The starting design is a 65-residue minibinder that rests its first and third helices, and its C-terminal tail, against a Chloroflexota protein containing a mycothiol-dependent maleylpyruvate isomerase metal-binding domain.

Target: MDRSFVDRNRLSTERIRRLAARLSDGEMQTPVGEHWTVAIVFAHLAFWDRRVMYVLDMTEQDGKLFIPEIDIFVNDLSLPLWAAIPPRAAARIAIETAETLDRRLEAFPPALLEEIHAYNKRWVDRSLHRGEHLDEADAALAR

Starting binder: MLTSEEKEKLAKELMIKLKKYFDDNGKKVSESDFFKIAKKNGGDNFTPKELEKIRKQFLAELYYQ

The predicted pose of the binder on its target:
Amino acid sequence: MDRSFVDRNRLSTERIRRLAARLSDGEMQTPVGEHWTVAIVFAHLAFWDRRVMYVLDMTEQDGKLFIPEIDIFVNDLSLPLWAAIPPRAAARIAIETAETLDRRLEAFPPALLEEIHAYNKRWVDRSLHRGEHLDEADAALAR
Amino acid sequence: MLTSEEKEKLAKELMIKLKKYFDDNGKKVSESDFFKIAKKNGGDNFTPKELEKIRKQFLAELYYQ
């Protein structure tokens, strides 16, 4: 399996770090779309990176790909919880979760990692999801 | 008649093929495209309720992660 995802993940984690470091408290409250803020983007990234860590934990425990069920309403359901996290805490958690997940993916057993990647490449290349939301945050901040 | 294990394997394979189709074609998922692709890839082995559950899981995996 090609390992170029390692650098893409690390670069996307650095994007989270740089964004959090440069924003004022006021900018953390910048609207992103109709219902989110930049702070909520951080909480959302942390949530989905943590969910991928759960996939890794259970796949390793089971010795075969674990696929957790997902409800299509999960983002809407979680929004009030994400909004309740203080912005600086949300950013810190997003960074720490991303750093931990990056290391877990880099060290994950290769055969199991290939099985995960064949099922859903976005569970291995986290830059795809992180990049989408960071691009939306950057656009909102530039307006 | 497929066992539960055979159905699970078939569902995983179907999900992989659906994701590849929509990644390769850059298309937004329509309900008719989903069922068309599913039918080509063993979807008839599932009840309509099972297939609708698979469709909802696919949409969540495609768009939320």

Binder helix 1 gathers M15, I16 and K19 around the target's Y119. Helix 3 follows the target loop from P68 to I72 and also reaches Y119, while the tail meets target W48. All structures and binding effects here are computed, and would need testing in the laboratory.

## Valine at 62

What happens when L62→V shortens a side chain near the end of helix 3? The edit is predicted to be beneficial, and this mutant becomes the running best. Leucine only grazes target R122, and valine has no steady partner. The binder's tail shifts: Y64 gains a backbone hydrogen bond to target N75 but loses its packing on W48 and its hydrogen bond to I72, while binder Q65 loses its bond to target R51. These exchanges do not clearly explain the gain.

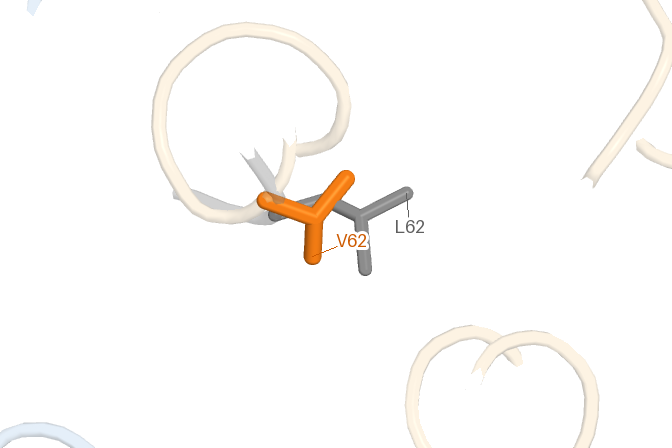
L62→V, with the old side chain gray and the new one orange; target residues, blue in other close-ups, are too distant to appear. These views use one predicted model apiece and draw its polar contacts as dashes; the description keeps to bonds found in a majority of the models.

## Arginine at 56, glycine at 60

How does helix 3 take the pair K56→R/A60→G? Computed binding goes up, and both edits are carried forward. Arginine rests against target I72, which lysine only brushed. Glycine gives up most of alanine's contact with target I70 and I72, while binder Q57 gains packing on I70. Removing the methyl group may let the helix settle against the loop, but neither edit can be credited alone.

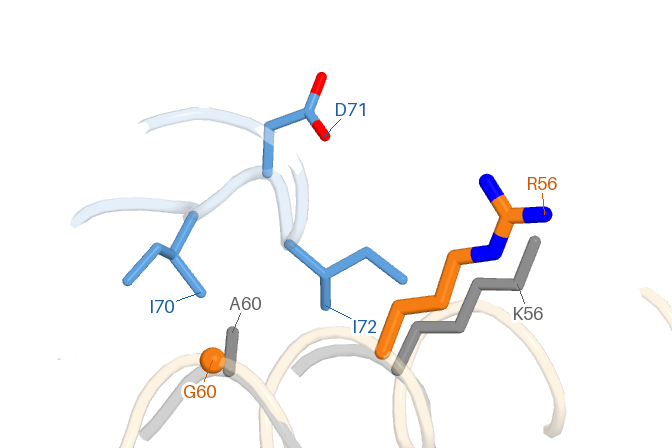
K56→R/A60→G beside target I70, D71 and I72.

## Isoleucine at 56

Does R56→I, which trades a positive charge for a branched hydrocarbon, make a difference? It is predicted to be neutral, so the running best keeps arginine. Isoleucine only skims target I70 and I72, suggesting that arginine's firmer contact with I72 is dispensable.

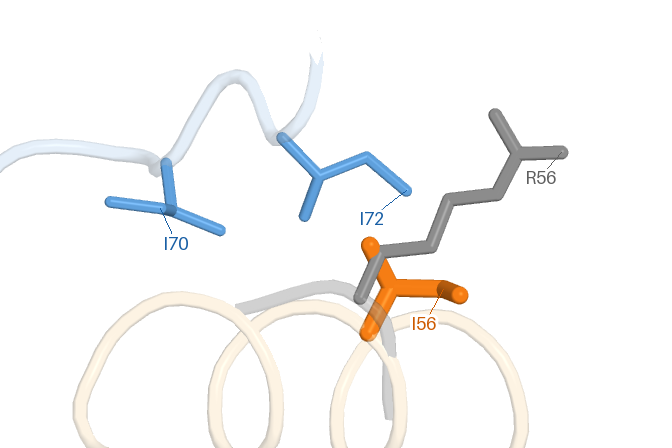
R56→I with target I70 and I72.

## Methionine at 60

What if G60→M puts a long, flexible side chain on helix 3? The modelled interface deteriorates, and glycine stays. Where glycine hardly meets target I70 and I72, methionine packs against both, plus W48, D71 and V74. More contact need not mean a better fit, and the bulk may keep the helix from seating comfortably.

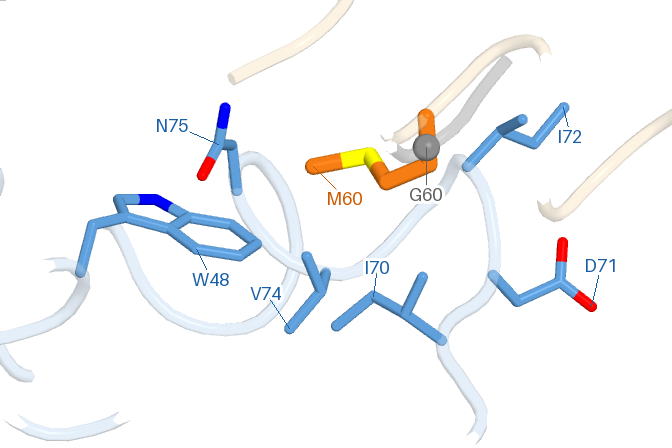
G60→M among target W48, I70, D71, I72, V74 and N75.

## Valine at 12

Over on helix 1, what does K12→V do? Computed binding is about the same, and the edit is not kept. In the running best, lysine lies against target I67 and Y119. Valine reaches only Y119, and binder K19 loses touch with target N120, both at little apparent cost.

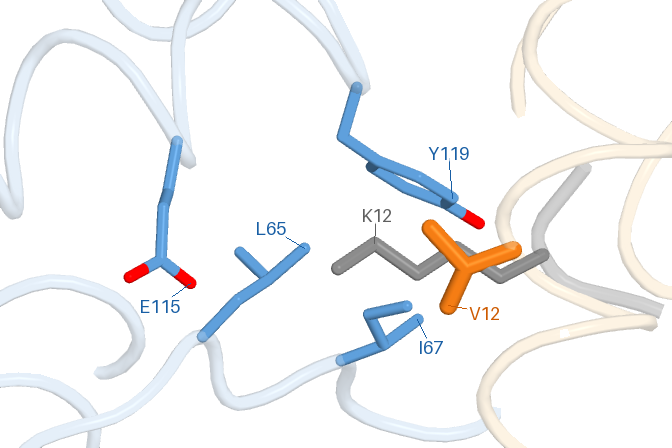
K12→V near target L65, I67, E115 and Y119.

## Tryptophan at 57

How does a large aromatic ring fare in helix 3, with Q57→W? It is predicted to be strongly deleterious, so glutamine remains. Glutamine hydrogen-bonds to the target backbone at P68 and I70 and packs against E69 and I70. The mutant cannot be placed reliably on the target, perhaps because a bulky indole cannot reproduce the amide's pairing of donor and acceptor.

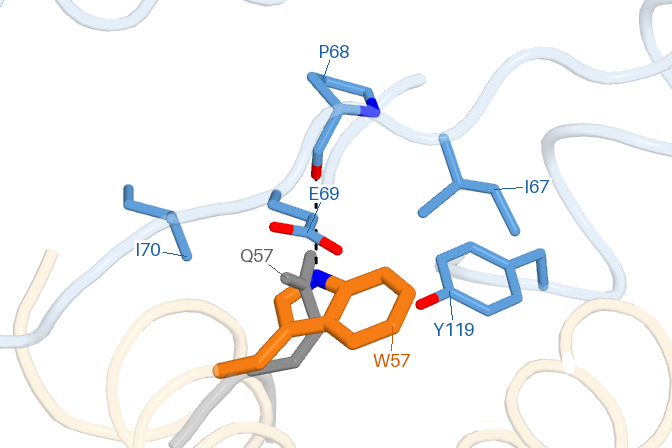
Q57→W with target I67, P68, E69, I70 and Y119.

## Phenylalanine at 61

What follows when E61→F replaces an acid on helix 3 with a nonpolar ring? Computed binding goes down sharply, leaving the running best unchanged. Glutamate hydrogen-bonds to target Y119 and lies against both Y119 and W123. Phenylalanine might seem suited to such aromatic neighbours, but it cannot make that bond, and no dependable binding arrangement emerges.

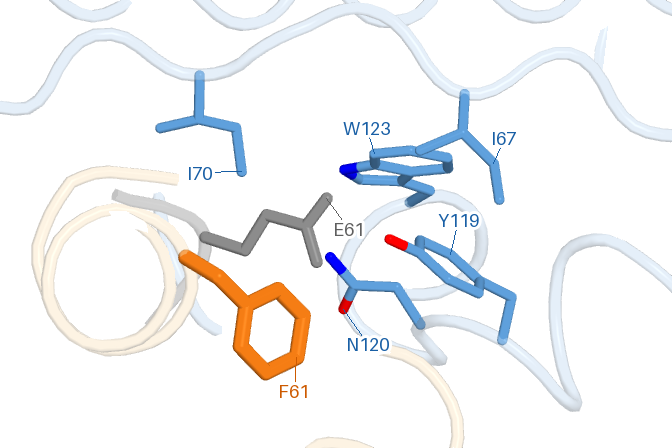
E61→F amid target I67, I70, Y119, N120 and W123.

## Arginine at 57

What about Q57→R, which keeps the position polar but adds length and charge? This edit is predicted to diminish binding and is set aside. Arginine packs against target I67 and I70, but glutamine's hydrogen bonds to the loop backbone disappear. Together with the tryptophan mutant, this suggests that the amide's size and bonding geometry matter.

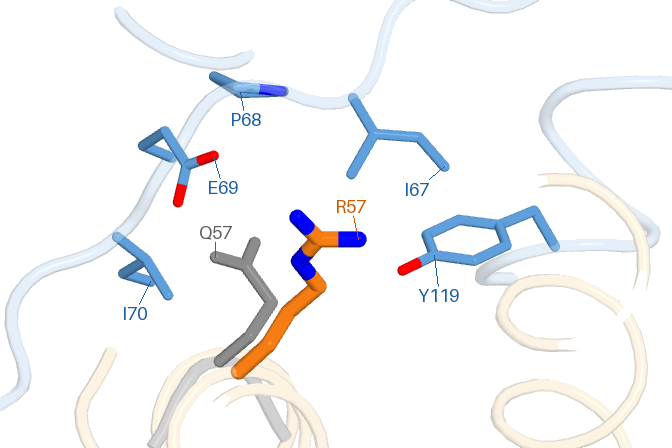
Q57→R alongside target I67, P68, E69, I70 and Y119.

## Arginine at 61

How does the interface respond to the charge reversal E61→R? The modelled interface deteriorates severely, and glutamate is retained. The mutant's position on the target is too uncertain to say what replaces the contacts with target Y119 and W123. A longer, positive side chain may be a poor match for a site that includes the target's R51 and R122.

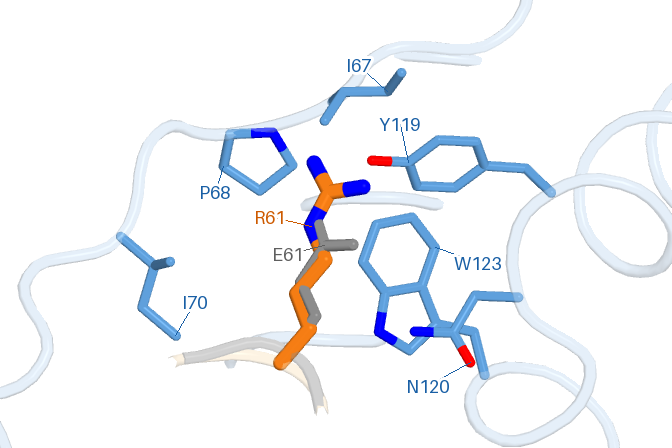
E61→R laid onto the earlier design's pose, with target I67, P68, I70, Y119, N120 and W123.

## Glutamate at 12

And the opposite reversal on helix 1, K12→E? Computed binding goes down, so lysine stays. Glutamate still touches target I67 and Y119, while the binder's tail recovers its starting contacts with target W48, I72 and R51 and loses the bond to N75. Packing at position 12 does not explain the decline, though repulsion from the target's nearby E115 might.

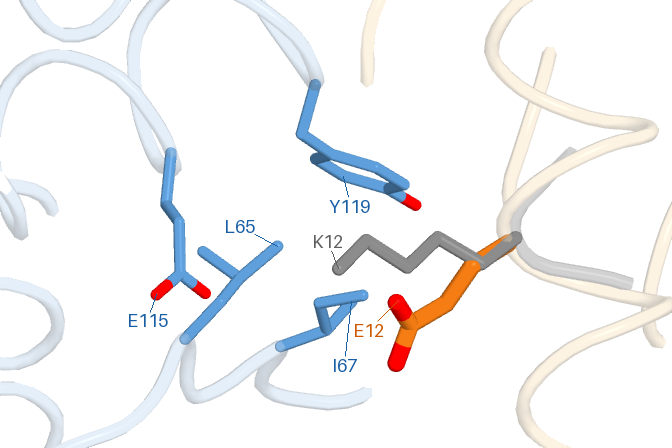
K12→E near target L65, I67, E115 and Y119.

## Threonine at 12

Where does K12→T, with its small, uncharged polar side chain, leave the design? Predicted binding is essentially unchanged, and the running best stands. Like valine, threonine keeps the contact with target Y119 and gives up I67. Neither a positive charge nor the reach to I67 seems required here.

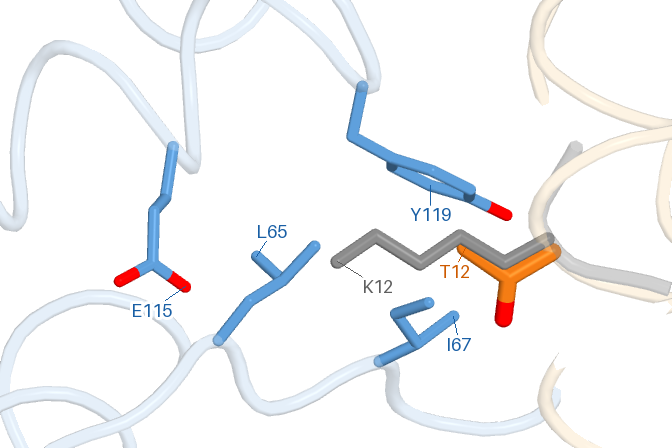
K12→T with target L65, I67, E115 and Y119.

## Tyrosine at 12

What does a ring do at this position, in K12→Y? The edit is predicted to be neutral and is not carried forward. Tyrosine preserves lysine's contacts with target I67 and Y119. Elsewhere, binder R56 forms a salt bridge with target D71, without any evident net benefit.

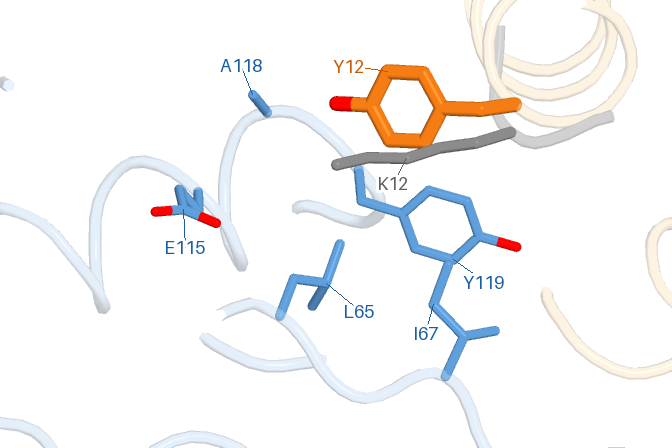
K12→Y beside target L65, I67, E115, A118 and Y119.

## Tryptophan at 12

How does the double ring of K12→W compare? It is predicted to diminish binding greatly, and lysine is kept. Tryptophan touches target Y119 but not I67. Valine and threonine do the same without penalty, so the lost contact cannot account for the result. The indole may simply be too wide for a space that accepts tyrosine.

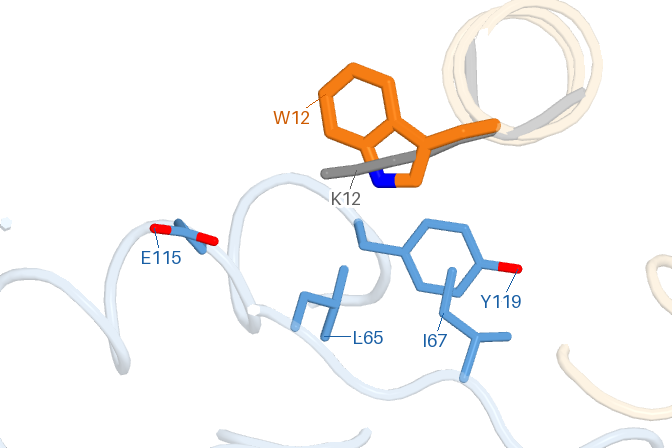
K12→W near target L65, I67, E115 and Y119.

## Lysine at 61

Back on helix 3, what comes of introducing a flexible amine with E61→K? Computed binding falls steeply, and the edit is dropped. Glutamate sits against target Y119 and W123, whereas the lysine mutant yields no trustworthy placement. With phenylalanine, arginine and lysine all faring poorly, the position appears to favor glutamate's negative charge, its size, or both.

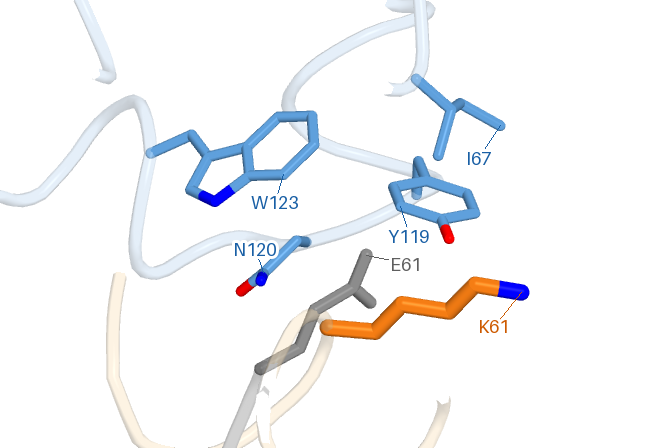
E61→K with target I67, Y119, N120 and W123.

## Leucine at 16

Does it matter if I16→L swaps one isomer for another on helix 1? The edit is predicted to be highly deleterious, so isoleucine remains. Both side chains lie against target Y119, and binder K19 loses its contact with target N120. That loss also occurs in the neutral K12→V mutant, so the contacts leave this drop unexplained. The position of the side chain's branch may affect how the helix packs.

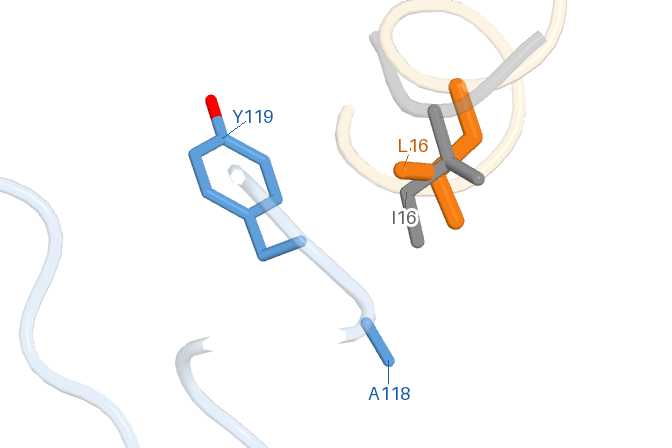
I16→L next to target A118 and Y119.

## Phenylalanine at 60

What is the effect of G60→F, which adds an aromatic ring to helix 3? The modelled interface deteriorates drastically, and the running best keeps glycine. Glycine makes only glancing contact with target I70 and I72, and the mutant cannot be positioned with any certainty. Space here is probably tight, and a rigid ring may be even harder to accommodate than flexible methionine.

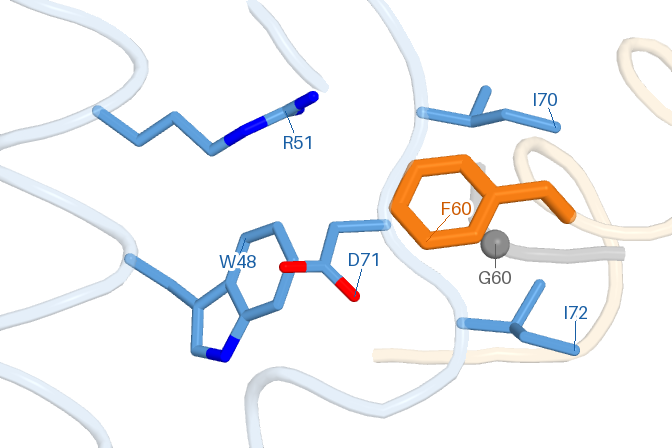
G60→F among target W48, R51, I70, D71 and I72.

## Phenylalanine at 19

What happens when K19→F exchanges a charge on helix 1 for an aromatic ring? It is predicted to boost binding substantially, and the mutant becomes the running best. Lysine hydrogen-bonds to the backbone of target Y119 and touches N120. Phenylalanine gives up that bond and packs against both residues, plausibly burying more nonpolar surface.

Helix 3 adjusts too. Binder R56 gains packing and a salt bridge with target D71, and binder L59 meets target I72. Binder E61 loses its hydrogen bond and packing with target Y119, so that bond alone is unlikely to explain the preference for glutamate.

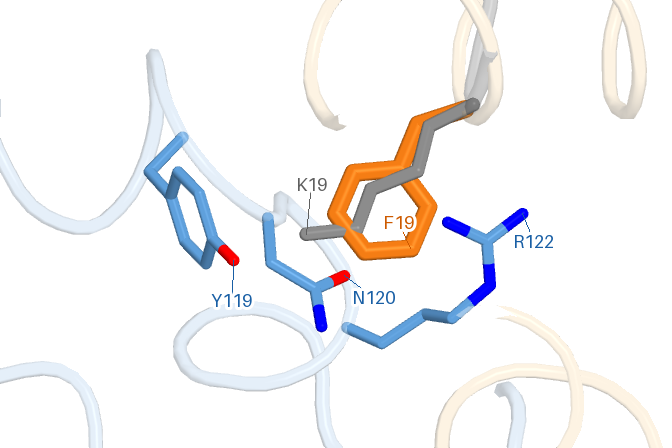
K19→F beside target Y119, N120 and R122.

## The resulting design

The best design overall carries K19→F/K56→R/A60→G/L62→V. It is predicted to bind far better than the start, and its interface is modelled with confidence.

Final binder: MLTSEEKEKLAKELMIKLFKYFDDNGKKVSESDFFKIAKKNGGDNFTPKELEKIRRQFLGEVYYQ

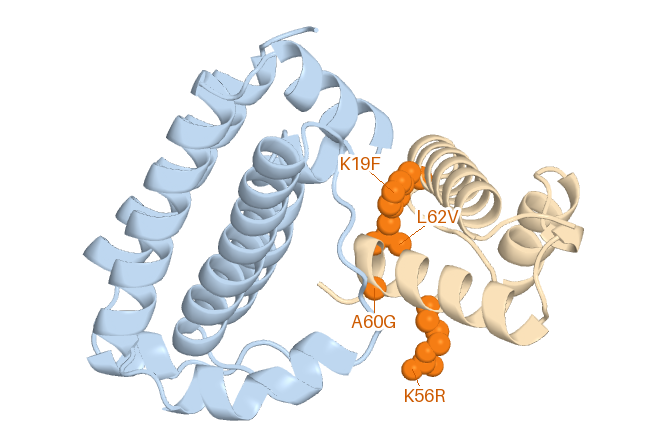
The whole final complex, with the target pale blue, the binder pale orange and the side chains that differ from the start as orange spheres.

## What this target wants

The predictions favor a binder that surrounds target Y119 with one helix and follows the target's P68 to I72 loop with another. On binder helix 1, that means phenylalanine at 19 and isoleucine rather than leucine at 16, alongside M15. Position 12 accepts lysine, valine, threonine or tyrosine, but glutamate and especially tryptophan are best avoided.

On helix 3, the predictions favor glutamine at 57, to hydrogen-bond with the loop backbone, over arginine or tryptophan. Position 60 does best kept small, without the bulk of methionine or phenylalanine. Position 56 takes arginine or isoleucine about equally, and 62 prefers valine to leucine for unclear reasons. At 61 the choice is glutamate, which forms a salt bridge with target R51 in the final model; phenylalanine or a positive charge there is predicted to be strongly deleterious.